# Reading a minibinder's interface with AttT

The binder covers a patch of the bacterial protein AttT made of a glutamine- and glycine-rich loop, neighbouring helices bearing lysines, a strand, and the start of the chain. It is an 87-residue minibinder that meets this surface with its second and third helices.

Target sequence: MRNYKVVENKIPLKTYQNLRIDCGLSSKTDKASEIGLKNSIHSMMIEFENKIIGMGRIVGDGGCFCQIVDICILPQHQGQGLGKVIMKNLSDFINMNLPESCYVSLIADGDASFLYEKFGFKDTMPESKGMYLKKQK

Starting binder: GLEELREELREVIQALKEIKAKVEELKAQGDTEEIEDMLFDLDDGIRVSEEKAENGDEEFLKLFVPLMIDFVEDMRQEVAEYEERNR

The predicted pose of the binder on its target:
Amino acid sequence: MRNYKVVENKIPLKTYQNLRIDCGLSSKTDKASEIGLKNSIHSMMIEFENKIIGMGRIVGDGGCFCQIVDICILPQHQGQGLGKVIMKNLSDFINMNLPESCYVSLIADGDASFLYEKFGFKDTMPESKGMYLKKQK
Amino acid sequence: GLEELREELREVIQALKEIKAKVEELKAQGDTEEIEDMLFDLDDGIRVSEEKAENGDEEFLKLFVPLMIDFVEDMRQEVAEYEERNR
């Protein structure tokens, strides 16, 4: 992985917002982003030539329920194994820092389930369905 | 231009498929976690590269193709190092 570095600092607000949009994810308001980034239990970024080109976060109570969110890589940097780099970092954090019995979930977009299955994540179906609500105002 | 970049990307895809075939030969001699990791990365690189060969524009491919050429070289080196460790 030439010239790629993992950085485990808090994700800067503008970087976070730009990565979401440039990776095809929905936008978050400044207020939502400030609160969300402050309350991450773990966050990481991938740097290439002094630019942040990918990220991942873990949110939750740190004990019983956590969720992996915001996994993305800029399209030009996809196809080079960086998804594995992100997941290894997040998985190492989970294994080292979260207590036994913690339920760690994620919502897999598109074809990404192959990546998550490699790290032990399983489909919740048929026992459970993922459900969502997007707050509008 | 765009067609030249697409042709370079097709060469990348072919190189990745050749590397994959080599790793599958190594797998047949004894599967390991390292073998499965290499196959995962090669399959991902092939899938993304085939997609972008069909739908990537010139500006995208100017950035993507050089990165994938570097990836091909990284995978070749990884396979060579694996073979040396497992003689």

Nothing here is measured: every structure and effect is a computed prediction. Mutations are always in the binder, and each variant is compared with the parent, the best design so far.

## E51→K/F64→A

Q: Is complex formation predicted to be favoured or disfavoured by E51→K/F64→A?

A: Favoured, and this variant becomes the parent. On helix 3, alanine keeps phenylalanine's contact with target Q76 using far less bulk. Position 51, on helix 2, makes no lasting contact either way, but binder K52 gains hydrogen bonds to the backbone of target Q76 and Q78. A smaller residue may let the loop settle closer, though either mutation could be responsible.

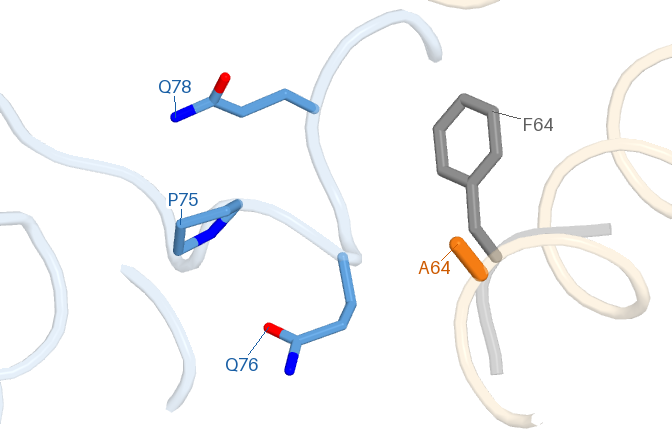
F64→A beside target P75, Q76 and Q78, with the old side chain gray, the new one orange and target residues blue. Here and below, any dashes link polar atoms that lie close in one sampled model; the text follows the consensus of the predictions, so the two can differ.

## L67→R/F71→M

Q: Does L67→R/F71→M enhance predicted binding?

A: No, it reduces it. On helix 3, L67 nestles against target F48, Q76 and H77; arginine loses Q76, and binder K52 loses its bond to that residue. Methionine keeps the contact of position 71 with target Q80. A charge beside the target's aromatic rings is a plausible cost.

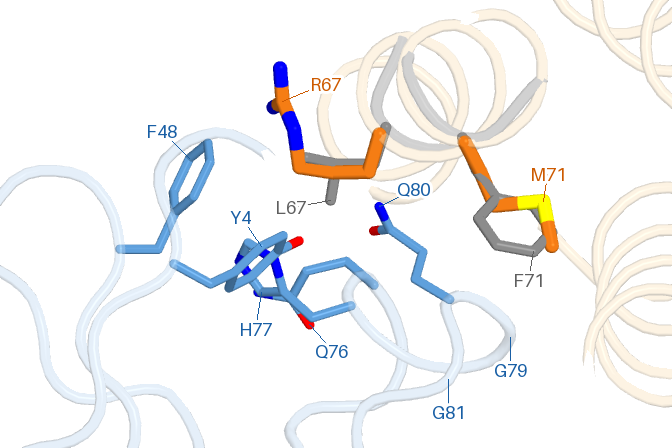
L67→R/F71→M with target Y4, F48, Q76, H77 and G79 to G81.

## A64→E

Q: What happens to predicted affinity when A64→E is introduced?

A: It falls. Glutamate hydrogen-bonds to target Q76, where alanine simply rested, and binder K52 and M68 add contacts. These gains may not repay the cost of stripping water from a larger, charged side chain.

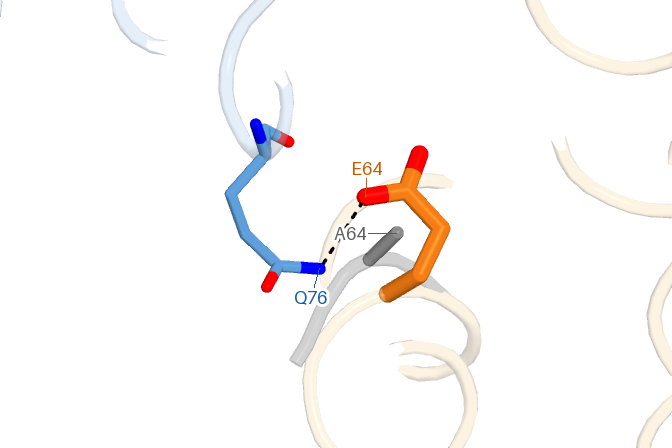
A64→E next to target Q76.

## D41→H/D74→E

Q: Does D41→H/D74→E weaken or strengthen the binder's modelled grip?

A: It weakens it. D41 on helix 2 forms a salt bridge with target K84, and D74 on helix 3 forms one with target R2. Histidine lies against target G81 and K84 without the bridge, glutamate only grazes target M1 and R2, and binder F40 leaves K84. Either lost ion pair could matter.

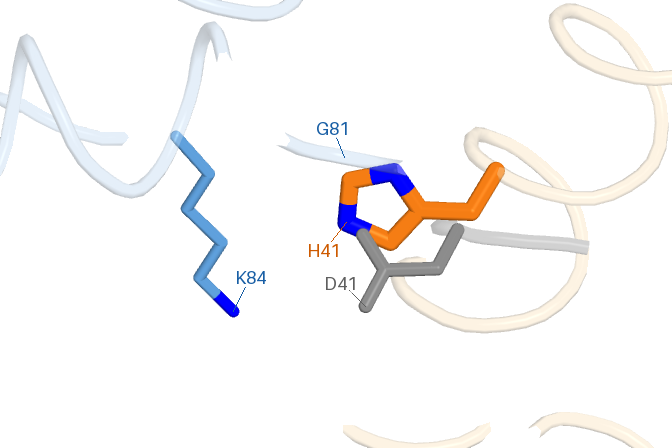
D41→H near target G81 and K84.

## F60→Q/F71→W

Q: Is modelled complex formation favoured or disfavoured by F60→Q/F71→W?

A: Neither, so the parent stays. On helix 3, glutamine gives up phenylalanine's contacts with target P75 and Q76, while tryptophan still leans on target Q80. Binder M68 also reaches Q80, and binder K52 trades its backbone partners for target P75. Gains and losses may cancel.

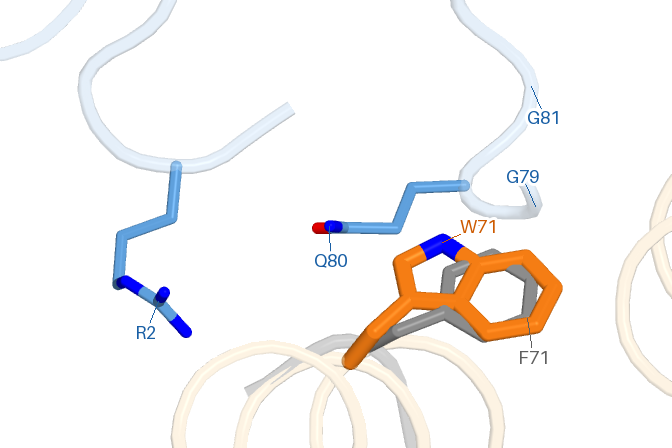
F71→W with target R2, G79, Q80 and G81.

## F60→L

Q: Is F60→L expected to enhance binding?

A: Yes, and it is carried forward. Leucine covers target P75 and Q76 as phenylalanine did, while a backbone hydrogen bond from binder K52 shifts from Q76 to P75. The contacts change little, but a compact nonpolar side chain may fit the proline ring more comfortably.

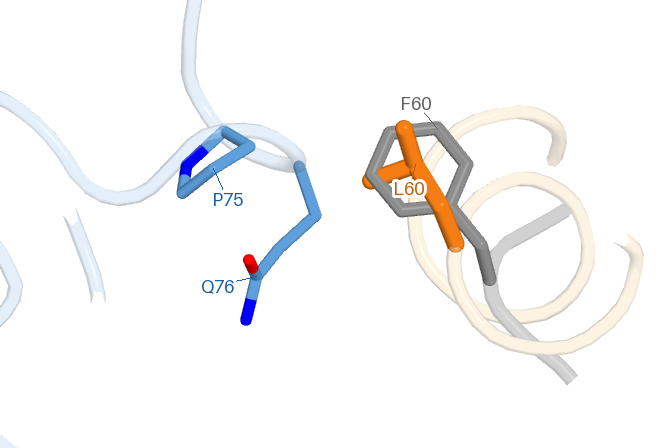
F60→L against target P75 and Q76.

## D37→S/L63→M

Q: How does computed affinity respond to D37→S/L63→M?

A: It holds steady, and the parent is retained. On helix 2, serine gives up D37's salt bridges with target K84 and K118, but hydrogen-bonds to K84 through both side chain and backbone. On helix 3, methionine meets target Q76 as leucine did. The charge at 37 appears dispensable here.

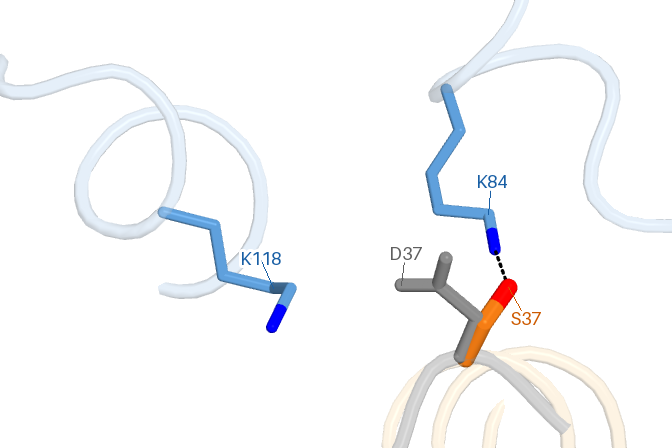
D37→S near target K84 and K118.

## D37→Q/L67→S

Q: Is D37→Q/L67→S predicted to tighten or loosen the binder's grip?

A: It loosens it greatly. Glutamine loses both salt bridges and the backbone bond to target K84. Serine no longer reaches target F48 and only skims Q76, H77 and Q80. The space leucine leaves behind is a likely cost, although both sites lose contact together.

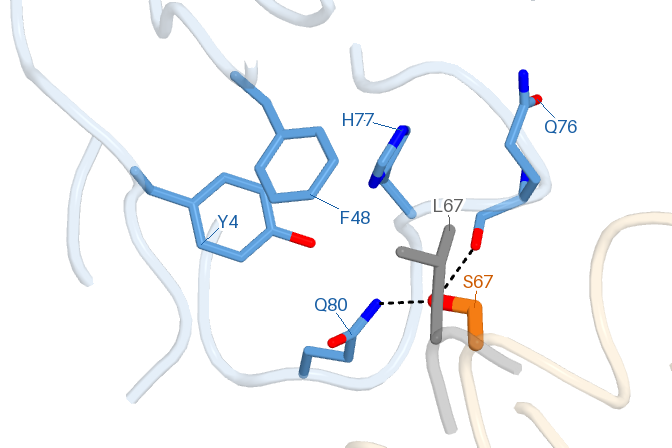
L67→S with target Y4, F48, Q76, H77 and Q80.

## F40→M/A64→S

Q: Do the predictions favour or disfavour complex formation with F40→M/A64→S?

A: They favour it, making this the new parent. On helix 2, methionine keeps phenylalanine's contacts with target K84 and K118 but releases F114 and L115. Serine just brushes target P75 and Q76. Binder D37 loses its bridge to K118, while binder D44 now meets target G79 and hydrogen-bonds to the backbone of Q80 and G81. The pair may seat helix 2 better against the loop, whose backbone amides suit a carboxylate.

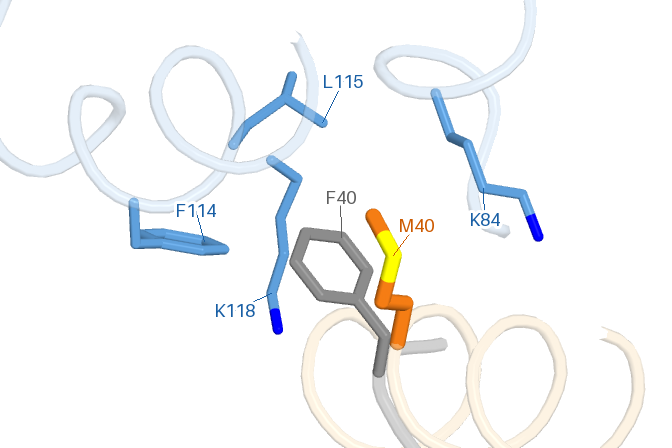
F40→M with target K84, F114, L115 and K118.

## D41→N/S64→W

Q: Does the D41→N/S64→W variant enhance modelled binding?

A: No, it reduces it sharply. Asparagine resembles aspartate but lacks the charge, and the bridge to target K84 disappears. Tryptophan presses on target Q76 and bonds to the Q78 backbone. Binder G45 gains a backbone bond, but binder D37, K52 and L63 each lose a contact. Both lost charge and added bulk may contribute.

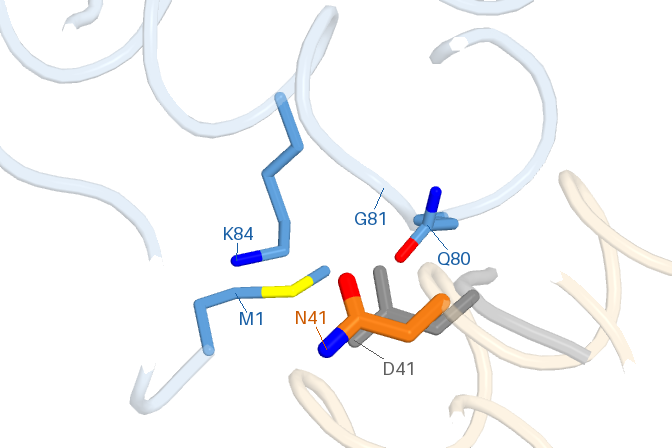
D41→N with target M1, Q80, G81 and K84.

## R47→A/L67→Y

Q: What happens to expected affinity with R47→A/L67→Y?

A: It stays about level, leaving the parent in place. Alanine removes the salt bridge from R47, on helix 2, to target D111, along with its contact with target F114. Binder K52 also loses a bond. Tyrosine preserves leucine's contacts with target F48, Q76 and H77, suggesting that a ring can fill this site.

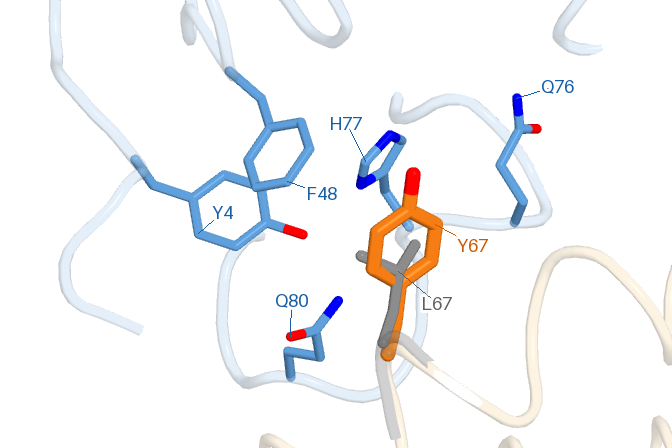
L67→Y with target Y4, F48, Q76, H77 and Q80.

## D41→L/L60→Y

Q: Does D41→L/L60→Y weaken or strengthen the predicted grip?

A: It weakens it severely. Tyrosine keeps the contacts with target P75 and Q76 and adds a bond to the P75 backbone. Leucine, however, cannot pair with target K84, and nearby binder D37 and D44 lose hydrogen bonds. The damage clusters on helix 2, pointing toward position 41.

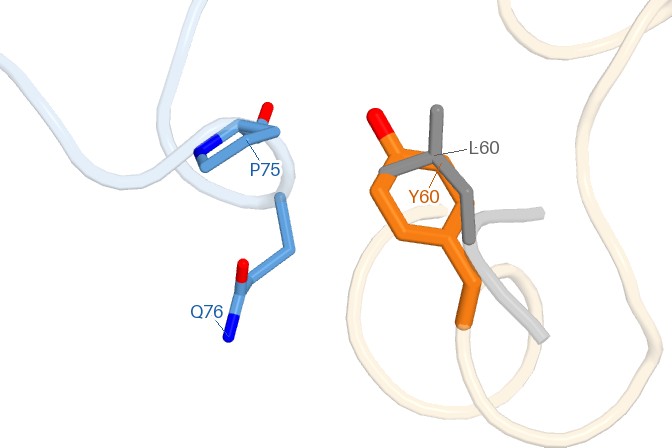
L60→Y beside target P75 and Q76.

## M68→A/D74→S

Q: Is predicted complex formation favoured or disfavoured by M68→A/D74→S?

A: Neither, and the parent is kept. On helix 3, alanine drops methionine's contact with target G79, and serine abandons the bridge to target R2. Target Q80 loses its bond with binder D44 but gains one with the backbone of binder L67. Neither replaced side chain seems essential.

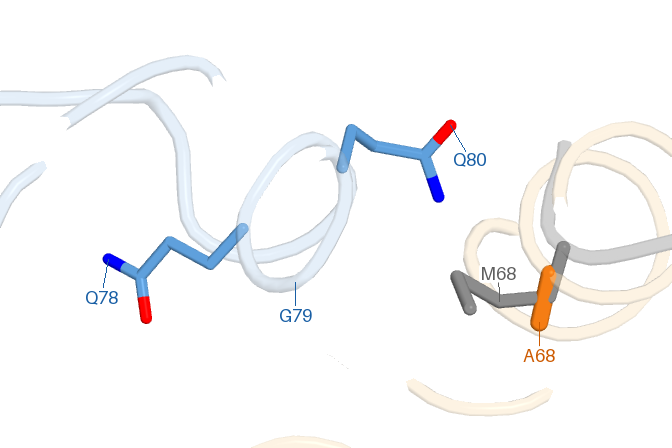
M68→A near target Q78, G79 and Q80.

## L67→Q

Q: Does L67→Q improve computed binding?

A: No, binding is reduced. Glutamine exchanges leucine's snug fit against target F48, Q76 and H77 for hydrogen bonds to H77 and Q80, while binder D70 picks up target R2. This lone mutation suggests that nonpolar coverage is worth more here than polar bonds.

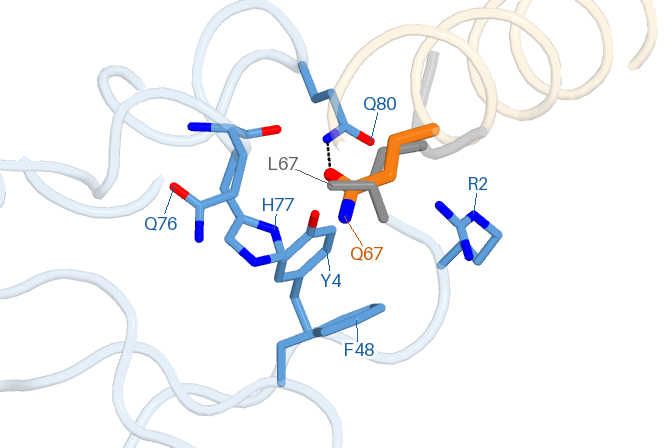
L67→Q with target R2, Y4, F48, Q76, H77 and Q80.

## D44→V/D74→N

Q: What happens to modelled affinity when D44→V/D74→N is introduced?

A: It falls. Valine cannot accept the backbone hydrogen bonds from target Q80 and G81, and touches target F114 instead of G79. Asparagine loses the bridge to target R2. Since serine at 74 was tolerated, position 44 is the likelier cause.

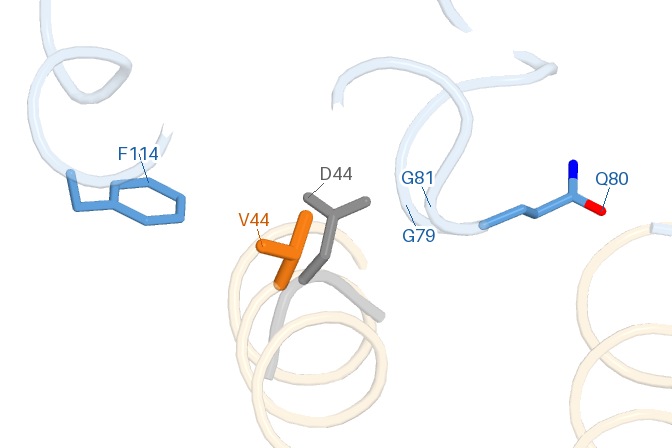
D44→V with target G79, Q80, G81 and F114.

## D41→L

Q: Is D41→L alone expected to weaken or strengthen the grip?

A: It weakens it drastically. The variant cannot be placed reliably on the target, so its contacts are unknown. Leucine removes the charge that pairs with target K84, and this mutation alone could account for the earlier decline with D41→L/L60→Y.

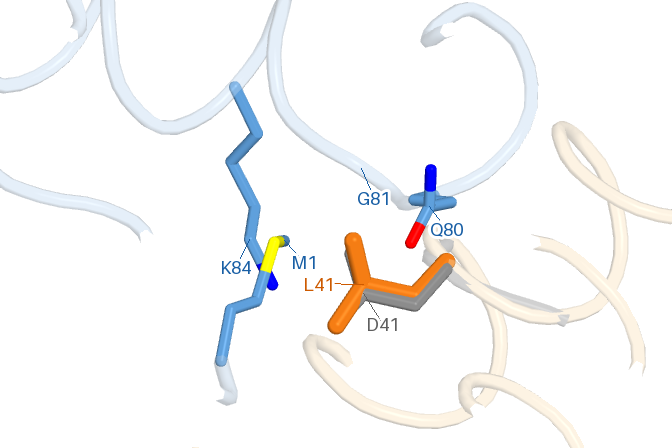
D41→L, laid onto the parent's pose, with target M1, Q80, G81 and K84.

## R47→K/F71→K

Q: Is R47→K/F71→K computed to favour or disfavour complex formation?

A: It disfavours it. K47 keeps the bridge to target D111 but loses F114. K71 still meets target Q80 and bonds to its backbone. Binder L67 also bonds to Q80 but leaves target Q76, and binder D44 loses its Q80 bond. Because alanine at 47 was tolerated, replacing the ring at 71 with a charge seems the likelier cost.

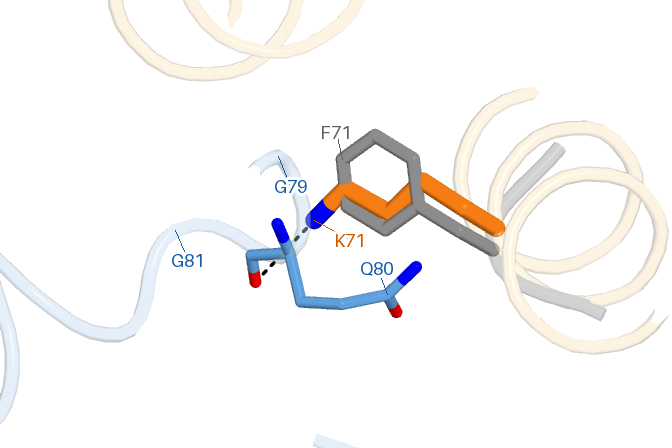
F71→K near target G79, Q80 and G81.

## S64→L/D70→Y

Q: Does S64→L/D70→Y enhance predicted binding?

A: No, it reduces it. Both helix 3 positions turn glancing contacts into fuller ones, leucine with target Q76 and tyrosine with target R2. Yet binder K52 loses its bonds to target P75 and Q78, and binder L67 leaves Q76. Bulk at 64 may hold the loop away, though tyrosine could share the blame.

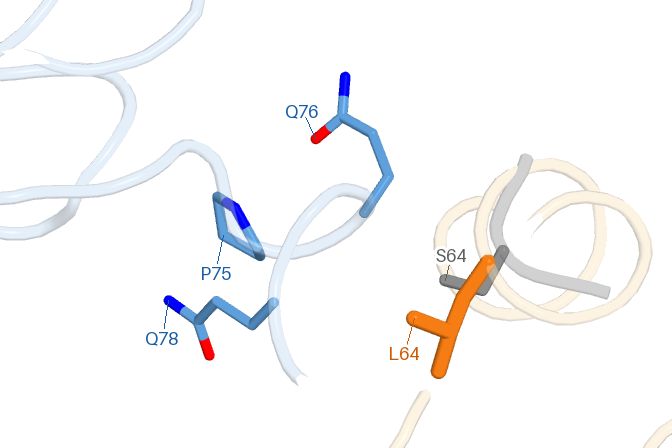
S64→L beside target P75, Q76 and Q78.

## What AttT wants from a binder

The best design is the parent established by F40→M/A64→S. Relative to the start it carries F40→M/E51→K/F60→L/F64→S, and it is predicted to bind far better, with a confidently modelled interface.

Final binder: GLEELREELREVIQALKEIKAKVEELKAQGDTEEIEDMLMDLDDGIRVSEKKAENGDEELLKLSVPLMIDFVEDMRQEVAEYEERNR

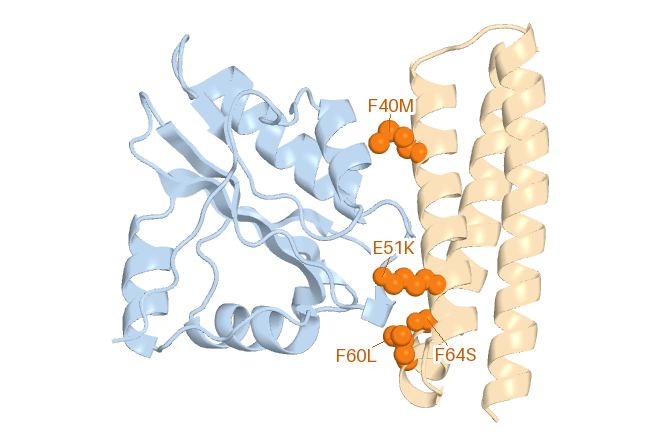
The whole final complex, with the target pale blue, the binder pale orange and side chains that differ from the start as orange spheres.

On helix 2, the predictions most clearly favour aspartate at 41, opposite target K84; every variant replacing it fares worse. They also favour D44 and K52 hydrogen-bonding to the target backbone between P75 and G81. M40, lying along target K84 and K118, and K51 each arrive with a second mutation, so their individual value is uncertain.

On helix 3, they favour leucine at 67 against target F48, Q76 and H77, with tyrosine a plausible alternative. Leucine is preferred to phenylalanine at 60, over target P75. Position 64 appears to need a small residue such as alanine or serine, and variants with an aromatic ring at 71, against target Q80, fare best. The salt bridges from binder D37, R47 and D74 look more negotiable.

The predictions argue against removing the acid at 41 or 44, putting a small polar, amide or charged residue at 67, and adding bulk or charge at 64. A new hydrogen bond is no guarantee of better predicted binding, especially when it displaces a good nonpolar fit.